# Substitutions in a minibinder against a regulator of ribonuclease activity B domain

The target is a regulator of ribonuclease activity B domain-containing protein from Pseudomonadota.

Target sequence: MELVFSMTNSRVSMDWPADADGDVFRRLESNGFDFNKDYAVDYNVDFETWPPVPAALKLLREQYGQIEIYEPDEDGDGYVLFTILGRVTYEGVTSIQRNTSAIMQPYGGICETWGVLH

Starting binder sequence: MSVEVKTEVEPRRDASGRPYLFVSQSFVFVNDEGREFVFNIRGDALHDVRPVIEAGLRAALRRFRHRLEASQ

In silico complex, binder last:
């Protein structure tokens, strides 16, 4: 395992925001990620208590279609995964995280994790 | 497999004014086939960030495993 602290120099010209999501975009860009291609973009919903009530799951299914539910185990808390096909953009991922968090807030849910396999 | 981790810690206050540490971690996983999974996790610590950072790494690896299995 290799730990890398914040970059001390910039090799690319893009000005991503100075936040956790922007850090991911800087990482993608420095690794040659193709921002002009569609991907299956993963979003995670975490909950204050497990399991989430059925109403929360129903809303996620209605909003995003198929969801995956991962039960808590010795390695981590439970979470719900949904996937959206599309371009990876800062505005897209931050808006989905924000909107999903608002919908899930009454159920103790928050969406502040996203990822892409490429 | 390789893993790169960036960890940031920010002091914050909850709604009652009590201090806590906001921990943000970003991960890049690359498997032996060169496929890359980029991922972030957030957590809160009262005074010791080590268990939160350790739990974040475990959760990130777990979610990477879940994603690889789903993509087969």
């Amino acid at each position: 395992m290799e730990l890398v602290f914040s970059m001390t120099n910039s090799r690319v010209s893009m000005d991503w925001p100075a936040d956790a999501d922007g850090d991911v975009f800087r990482r993608l860009e420095s690794n040659g990620f193709d921002f002009n291609k569609d991907y299956a973009v993963d979003y995670n919903v975490d909950f204050e208590t497990w399991p989430p009530v059925p109403a929360a799951l129903k809303l996620l299914r209605e909003q995003y279609g198929q969801i995956e539910i991962y039960e808590p185990d010795e390695d981590g808390d439970g979470y719900v995964l949904f996937t959206i096909l599309g371009r990876v953009t800062y505005e897209g991922v931050t808006s989905i995280q924000r909107n999903t968090s608002a919908i899930m807030q009454p159920y103790g849910g928050i969406c502040e994790t996203w990822g892409v396999l490429h | 497999m390789s893993v790169e981790v960036k960890t940031e810690v920010e002091p914050r206050r909850d709604a009652s004014g009590r201090p806590y540490l906001f921990v943000s971690q970003s991960f890049v996983f690359v498997n032996d086939e060169g496929r890359e999974f980029v991922f972030n996790i957030r957590g809160d610590a009262l005074h010791d960030v080590r268990p939160v950072i350790e739990a974040g790494l475990r959760a990130a690896l777990r979610r990477f495993r879940h994603r690889l299995e789903a993509s087969q």

All structures here are predicted by computer, and every outcome is calculated from the modelled interface rather than measured.

1. What does F39M do in the binder's third strand? Predicted affinity increases. Phe39 rests against target Thr113, whereas Met39 lightly brushes target Val24, Asn44, Thr113, Trp114 and Gly115. A flexible side chain may fit this surface more easily than a rigid ring. This variant becomes the parent, the best design so far and the one on which the next substitution is made.

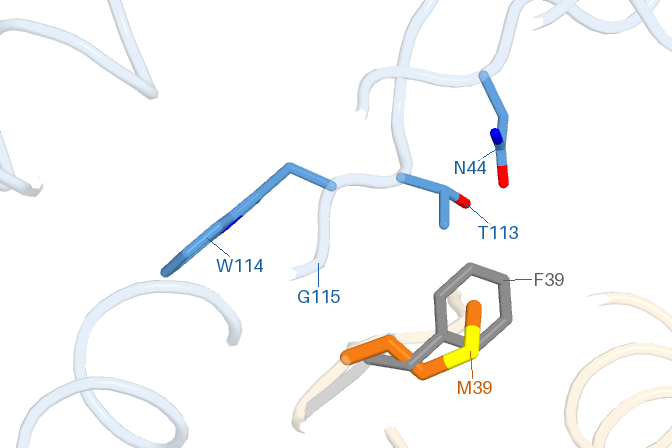
F39M beside target Asn44, Thr113, Trp114 and Gly115, with the old side chain in gray, the new one in orange and target residues in blue. Throughout, dashed lines are the polar contacts of just the one model drawn; the text follows the consensus of the predictions, so the two can differ.

2. How does a charge reversal on the same strand, E36R, fare? The variant is a better predicted binder. Arg36 keeps the backbone pairing and packing with target His118, but gives up the glutamate's additional hydrogen bond to it and the contact with target Asn31. The contacts do not explain the gain, though positive charge may suit this acidic target. E36R is carried forward.

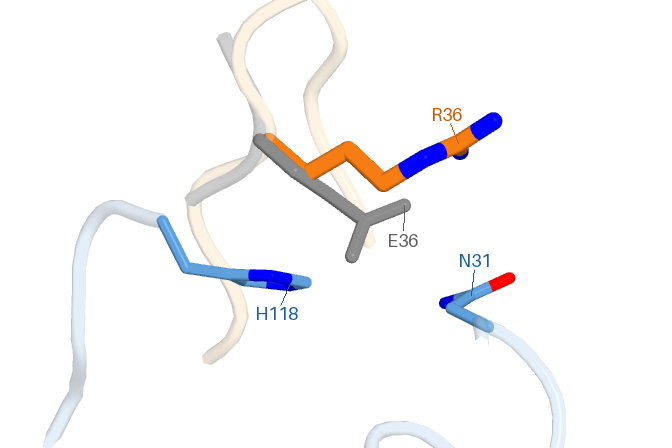
E36R with target Asn31 and His118.

3. What happens with R62K in the binder's helix? Computed binding stays about level. Like arginine, Lys62 forms a salt bridge with target Asp73 and hydrogen bonds to the loop backbone at target Glu71 and Asp77, so the two residues seem to do much the same job. The parent keeps Arg62.

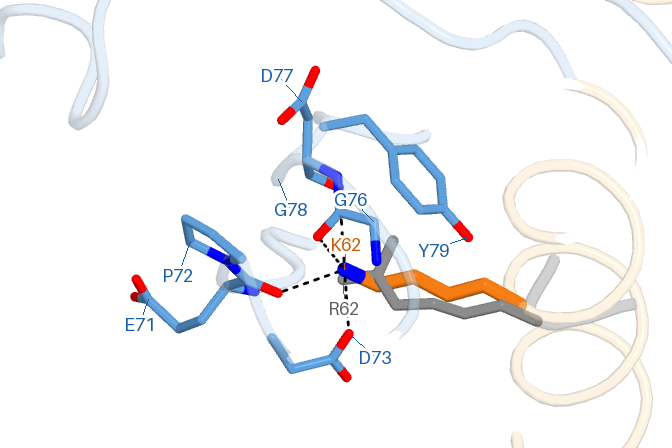
R62K near target Glu71, Asp73, Gly76 and Asp77.

4. What comes of N40A/R42K/H66R, spanning the third strand and the helix? The modelled interaction gets weaker. Ala40 keeps its backbone pairing with target Trp114 but cannot make the asparagine's side-chain hydrogen bonds to the target backbone. Lys42 retains the salt bridge to target Asp21, and Arg66 stays against target Tyr70 and Tyr79 while adding a salt bridge to Asp73. The loss cannot be assigned to any one substitution, and none is kept.

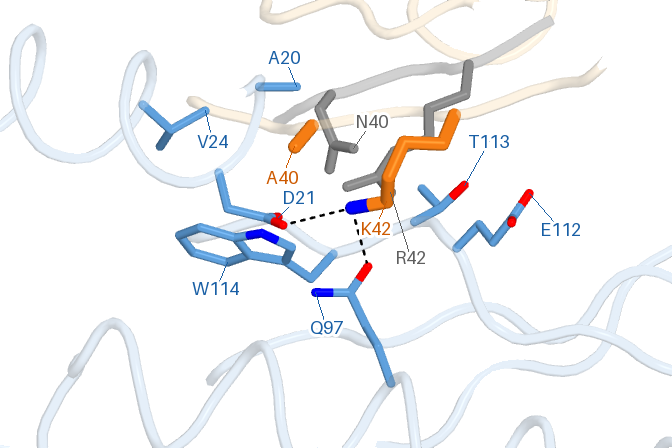
N40A and R42K among target Ala20, Asp21, Gln97, Glu112 and Trp114.

5. How does the third strand respond to R36P? Predicted affinity decreases sharply. Pro36 touches target Leu28, Phe33 and His118, but the backbone hydrogen bond with His118 is gone. Proline has no amide hydrogen and restricts backbone shape, so it probably disrupts the pairing between binder and target strands. Arg36 stays.

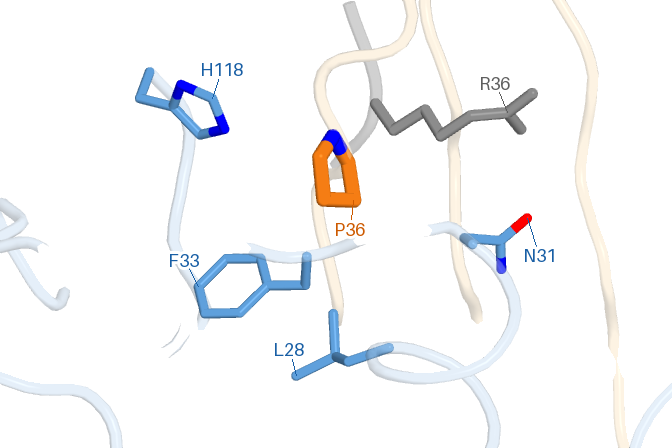
R36P with target Leu28, Asn31, Phe33 and His118.

6. Does K6N, in the first strand, make a difference? Predicted affinity is essentially unchanged. Asn6 settles against target Arg27, which Lys6 only grazes, while binder Ser26 loses a backbone hydrogen bond to that same arginine. These small shifts may cancel, and the parent stands.

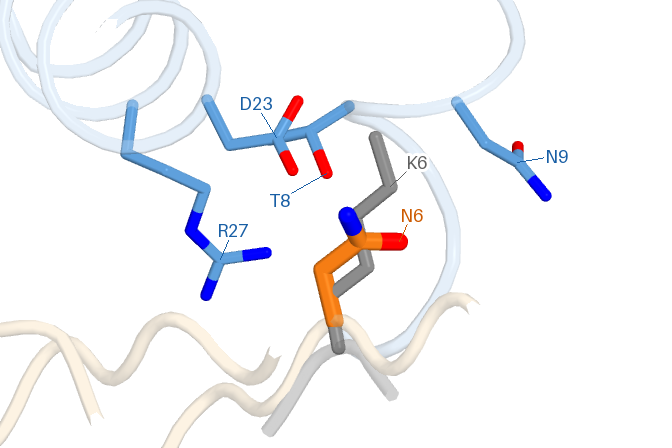
K6N near target Asp23 and Arg27.

7. What about S24L/V28D in the second strand? The pair is computed to be roughly neutral. Leu24 makes fuller contact with target Ala20 than the serine does, but Asp28 gives up the valine's packing against target Arg27 and only just reaches Asn31. A gain at one site may offset a loss at the other. The variant is set aside.

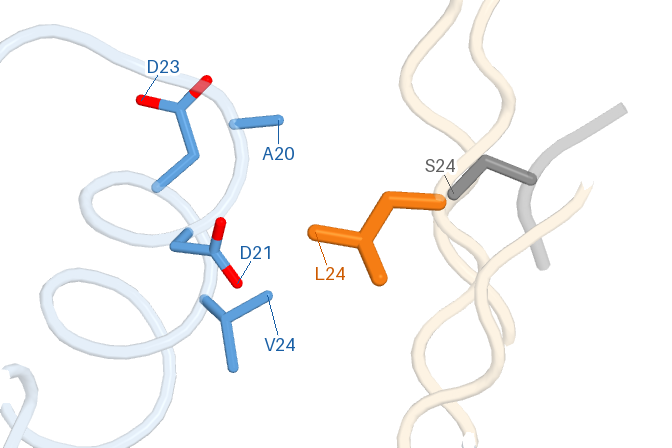
S24L with target Ala20, Asp21, Asp23 and Val24.

8. What is the effect of I41H in the third strand? Computed binding goes down. Both side chains merely skim target Thr113, so direct contact explains little. Elsewhere, binder Asn40 loses its hydrogen bond to the backbone of target Glu112, and binder Arg58 leaves target Asp75. Isoleucine, which favors strands, may hold this region in shape better, and it is retained.

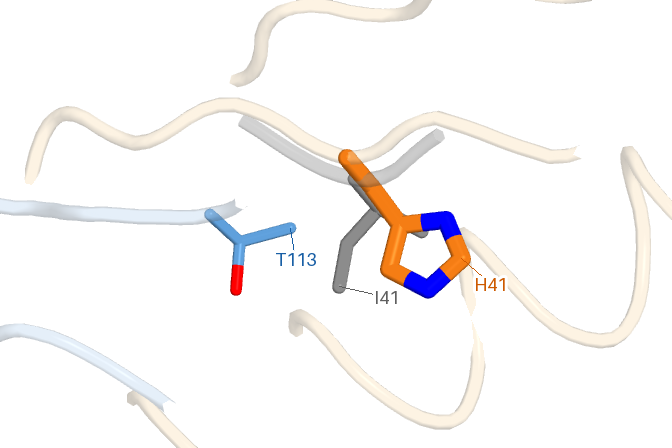
I41H beside target Thr113.

9. How does H66L play out in the helix? It gives a poorer predicted binder. Leu66 still lies against target Tyr70 and Tyr79, but cannot make the histidine's hydrogen bond to Tyr79. This suggests that the tyrosine pair prefers a partner offering a polar group as well as packing. The parent keeps His66.

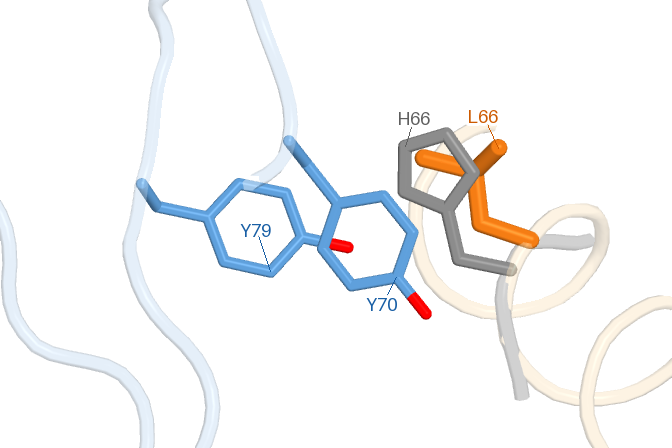
H66L with target Tyr70 and Tyr79.

10. What follows from three hydrophobic swaps along the third strand, F37M/M39V/I41L? The modelled interaction gets much weaker. Phe37 covers target Gly115, Val116 and Leu117, whereas Met37 holds only Leu117. Val39 remains a light contact, and Leu41 sits more firmly on target Thr113. Losing the broad ring over the target strand is a plausible cause, though this variant does not isolate it. All three are dropped.

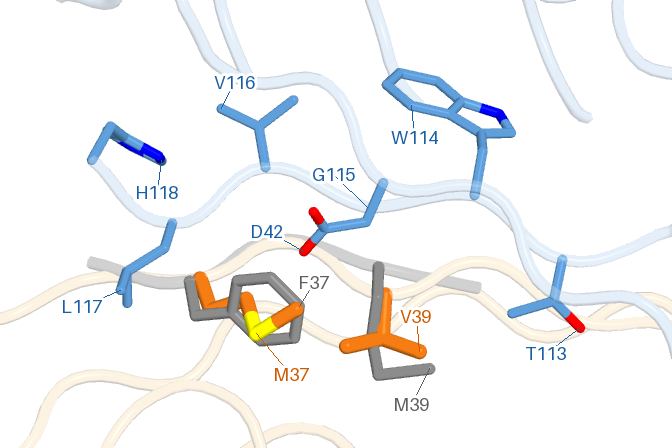
F37M and M39V with target Asp42 and the stretch from Thr113 to His118.

11. Where does S26V/V28D, in the second strand, lead? Computed binding goes up. Val26 trades the serine's hydrogen bonds to target Arg27 for packing against Asp23, Val24 and Arg27 on the target helix. Asp28 keeps the valine's contact with target Arg27, adding a salt bridge to it and a hydrogen bond to Asn31. The same aspartate makes neither bond in variant 7, so Val26 may help position it. Both substitutions enter the parent.

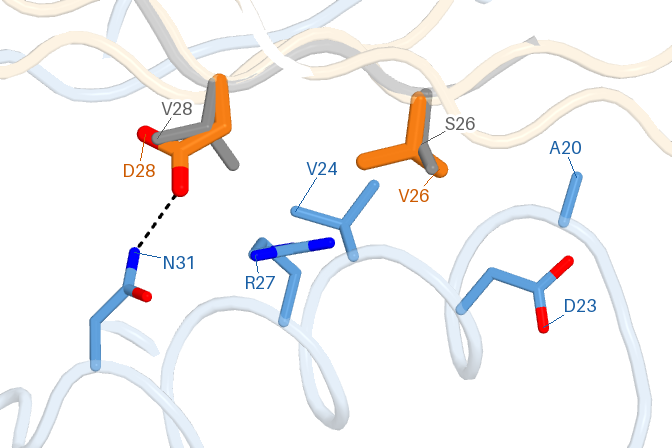
S26V and V28D facing target Asp23, Val24, Arg27 and Asn31.

12. What does an added hydroxyl in the helix, F64Y, do? The modelled interaction is about as strong as before. Phe64 has only a glancing contact with target Leu117, and Tyr64 has no consistent target partner, so there seems little to gain or lose. Phe64 remains.

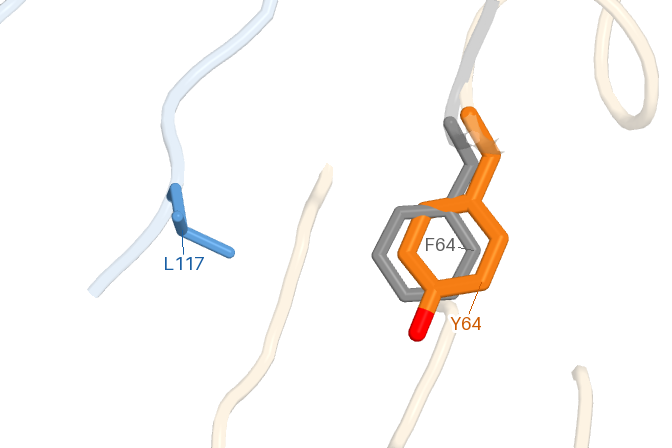
F64Y near target Leu117.

13. What if R62G removes a helix side chain altogether? Predicted affinity hardly moves. Gly62 loses all of the arginine's contacts with the target loop, including the salt bridge to Asp73. However, binder Arg65, one helical turn along, now pairs with that aspartate and may compensate. The parent is unchanged.

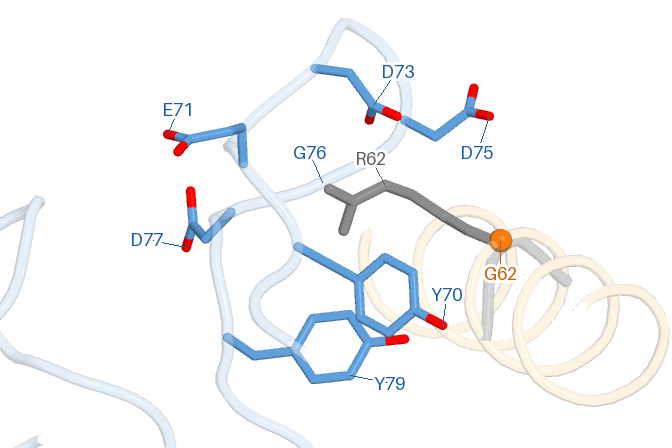
R62G with target Glu71, Asp73, Asp75, Gly76 and Asp77.

14. How does F29M/N40V/R67A compare with the parent? The combination is computed to be favorable. In the third strand, Val40 gives up the asparagine's side-chain hydrogen bonds but keeps the backbone pairing with target Trp114, and it nestles against both that residue and Val24. A nonpolar, strand-favoring residue plausibly suits this patch. In the helix, Ala67 still touches target Leu117 but loses the arginine's bonds to Asp42 and Thr83. Binder position 29, in the second strand, has no lasting target contact before or after. Elsewhere, binder Phe37 now reaches target Asp42, and binder Arg36 hydrogen bonds to target Asn31. The credit cannot be divided, and all three substitutions are carried forward.

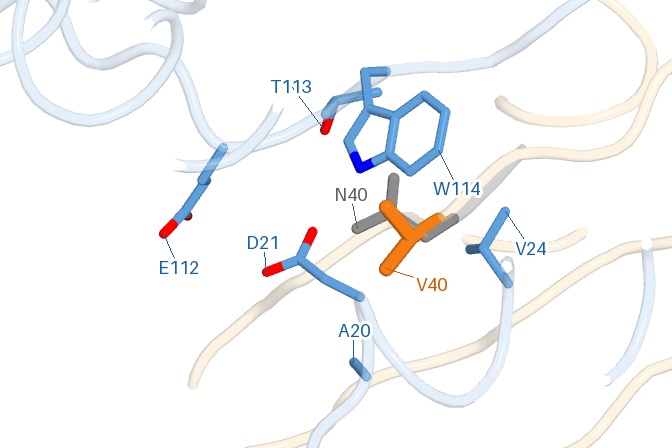
N40V with target Val24, Glu112, Thr113 and Trp114.

15. What results from D28M/F37M/A67N, spread over two strands and the helix? Predicted affinity decreases. Met28 touches target Arg27 but lacks the salt bridge to it and the hydrogen bond to Asn31, and binder Arg36 loses Asn31 too. Met37 still covers the target strand but leaves target Asp42, which Asn67 now contacts. The missing polar bonds are a likely contributor, although the three effects are entangled. None is kept.

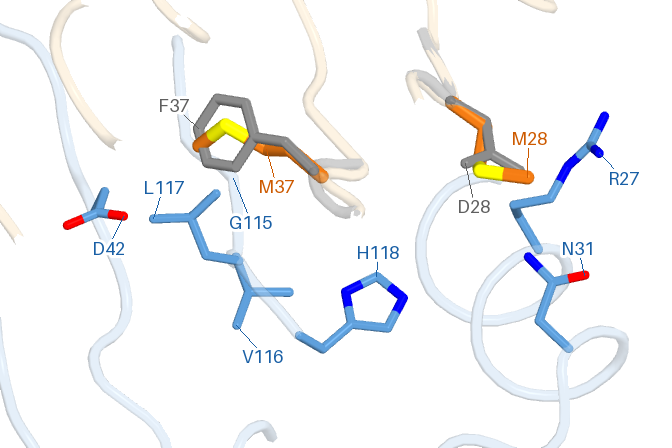
F37M and D28M with target Arg27, Asn31, Asp42 and Gly115 through His118.

16. And D28I on its own? It is computed to be strongly unfavorable. Ile28 leans on target Arg27 but can form neither the salt bridge nor the hydrogen bond to target Asn31. Binder Arg36 also parts from Asn31, and binder Phe37 from target Asp42. This single substitution suggests that Asp28 anchors a polar network in the parent, and the aspartate stays.

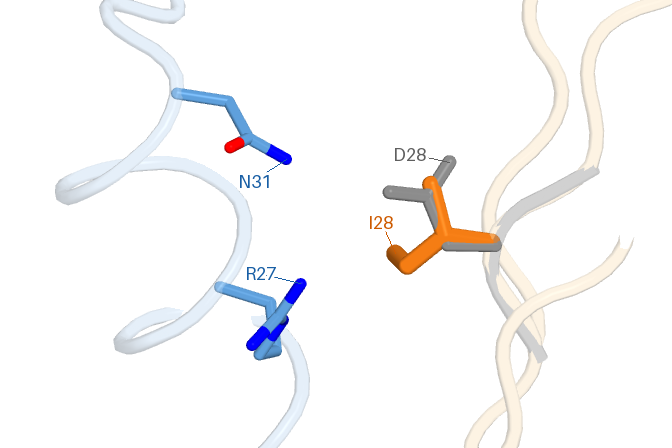
D28I with target Arg27 and Asn31.

17. Does E8L in the first strand change anything? Computed binding is much the same. Glu8 sits near the like charge of target Asp23. Leu8 removes that pairing but makes only faint contact with target Asp19, Ala20 and Asp23, so the repulsion may have cost little. E8L is not adopted.

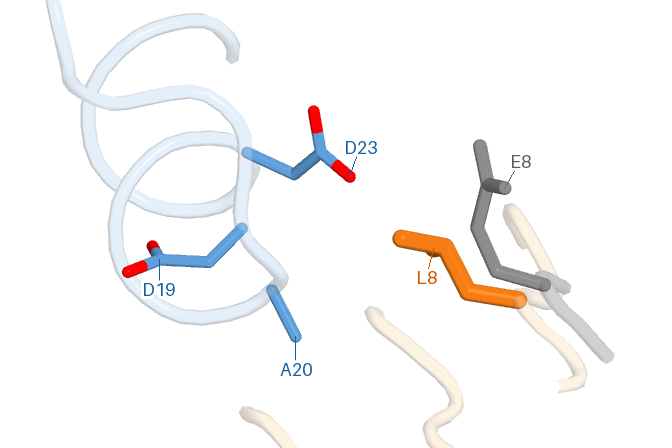
E8L near target Asp19, Ala20 and Asp23.

The best design overall is variant 14, which carries S26V/V28D/F29M/E36R/F39M/N40V/R67A and is a far better predicted binder than the starting design.

Final binder sequence: MSVEVKTEVEPRRDASGRPYLFVSQVFDMVNDEGRRFVMVIRGDALHDVRPVIEAGLRAALRRFRHALEASQ

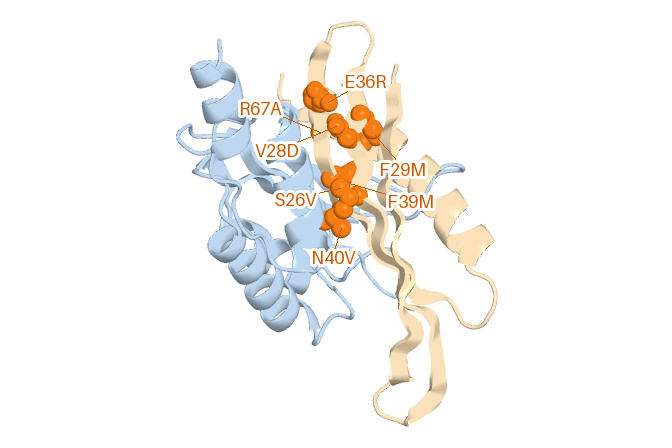
The whole final complex, with the target in pale blue, the binder in pale orange and side chains that differ from the start as orange spheres.

What does this target want from a binder? The predictions favor a third strand whose backbone pairs with the target's, joining binder positions 36, 38 and 40 to target His118, Val116 and Trp114. On that binder strand, single substitutions support arginine over glutamate at 36, methionine over phenylalanine at 39 and isoleucine over histidine at 41. Phe37 and Val40 supply nonpolar packing, though the evidence for them comes from combined substitutions.

Against the target helix, the predictions favor binder Val26 together with Asp28, whose carboxylate engages target Arg27 and Asn31. In the binder's helix, His66 offers the target tyrosines packing plus a hydrogen bond. Binder Arg42 and Arg63 form salt bridges with target Asp21 and Asp46, but neither is tested alone. Binder positions 6, 8, 62 and 64 tolerate the substitutions tried.

Above all, the predictions argue against proline at binder position 36 and against replacing an engaged Asp28 with a nonpolar residue. They also disfavor histidine at 41, leucine at 66 and, less certainly, giving up the aromatic ring at 37.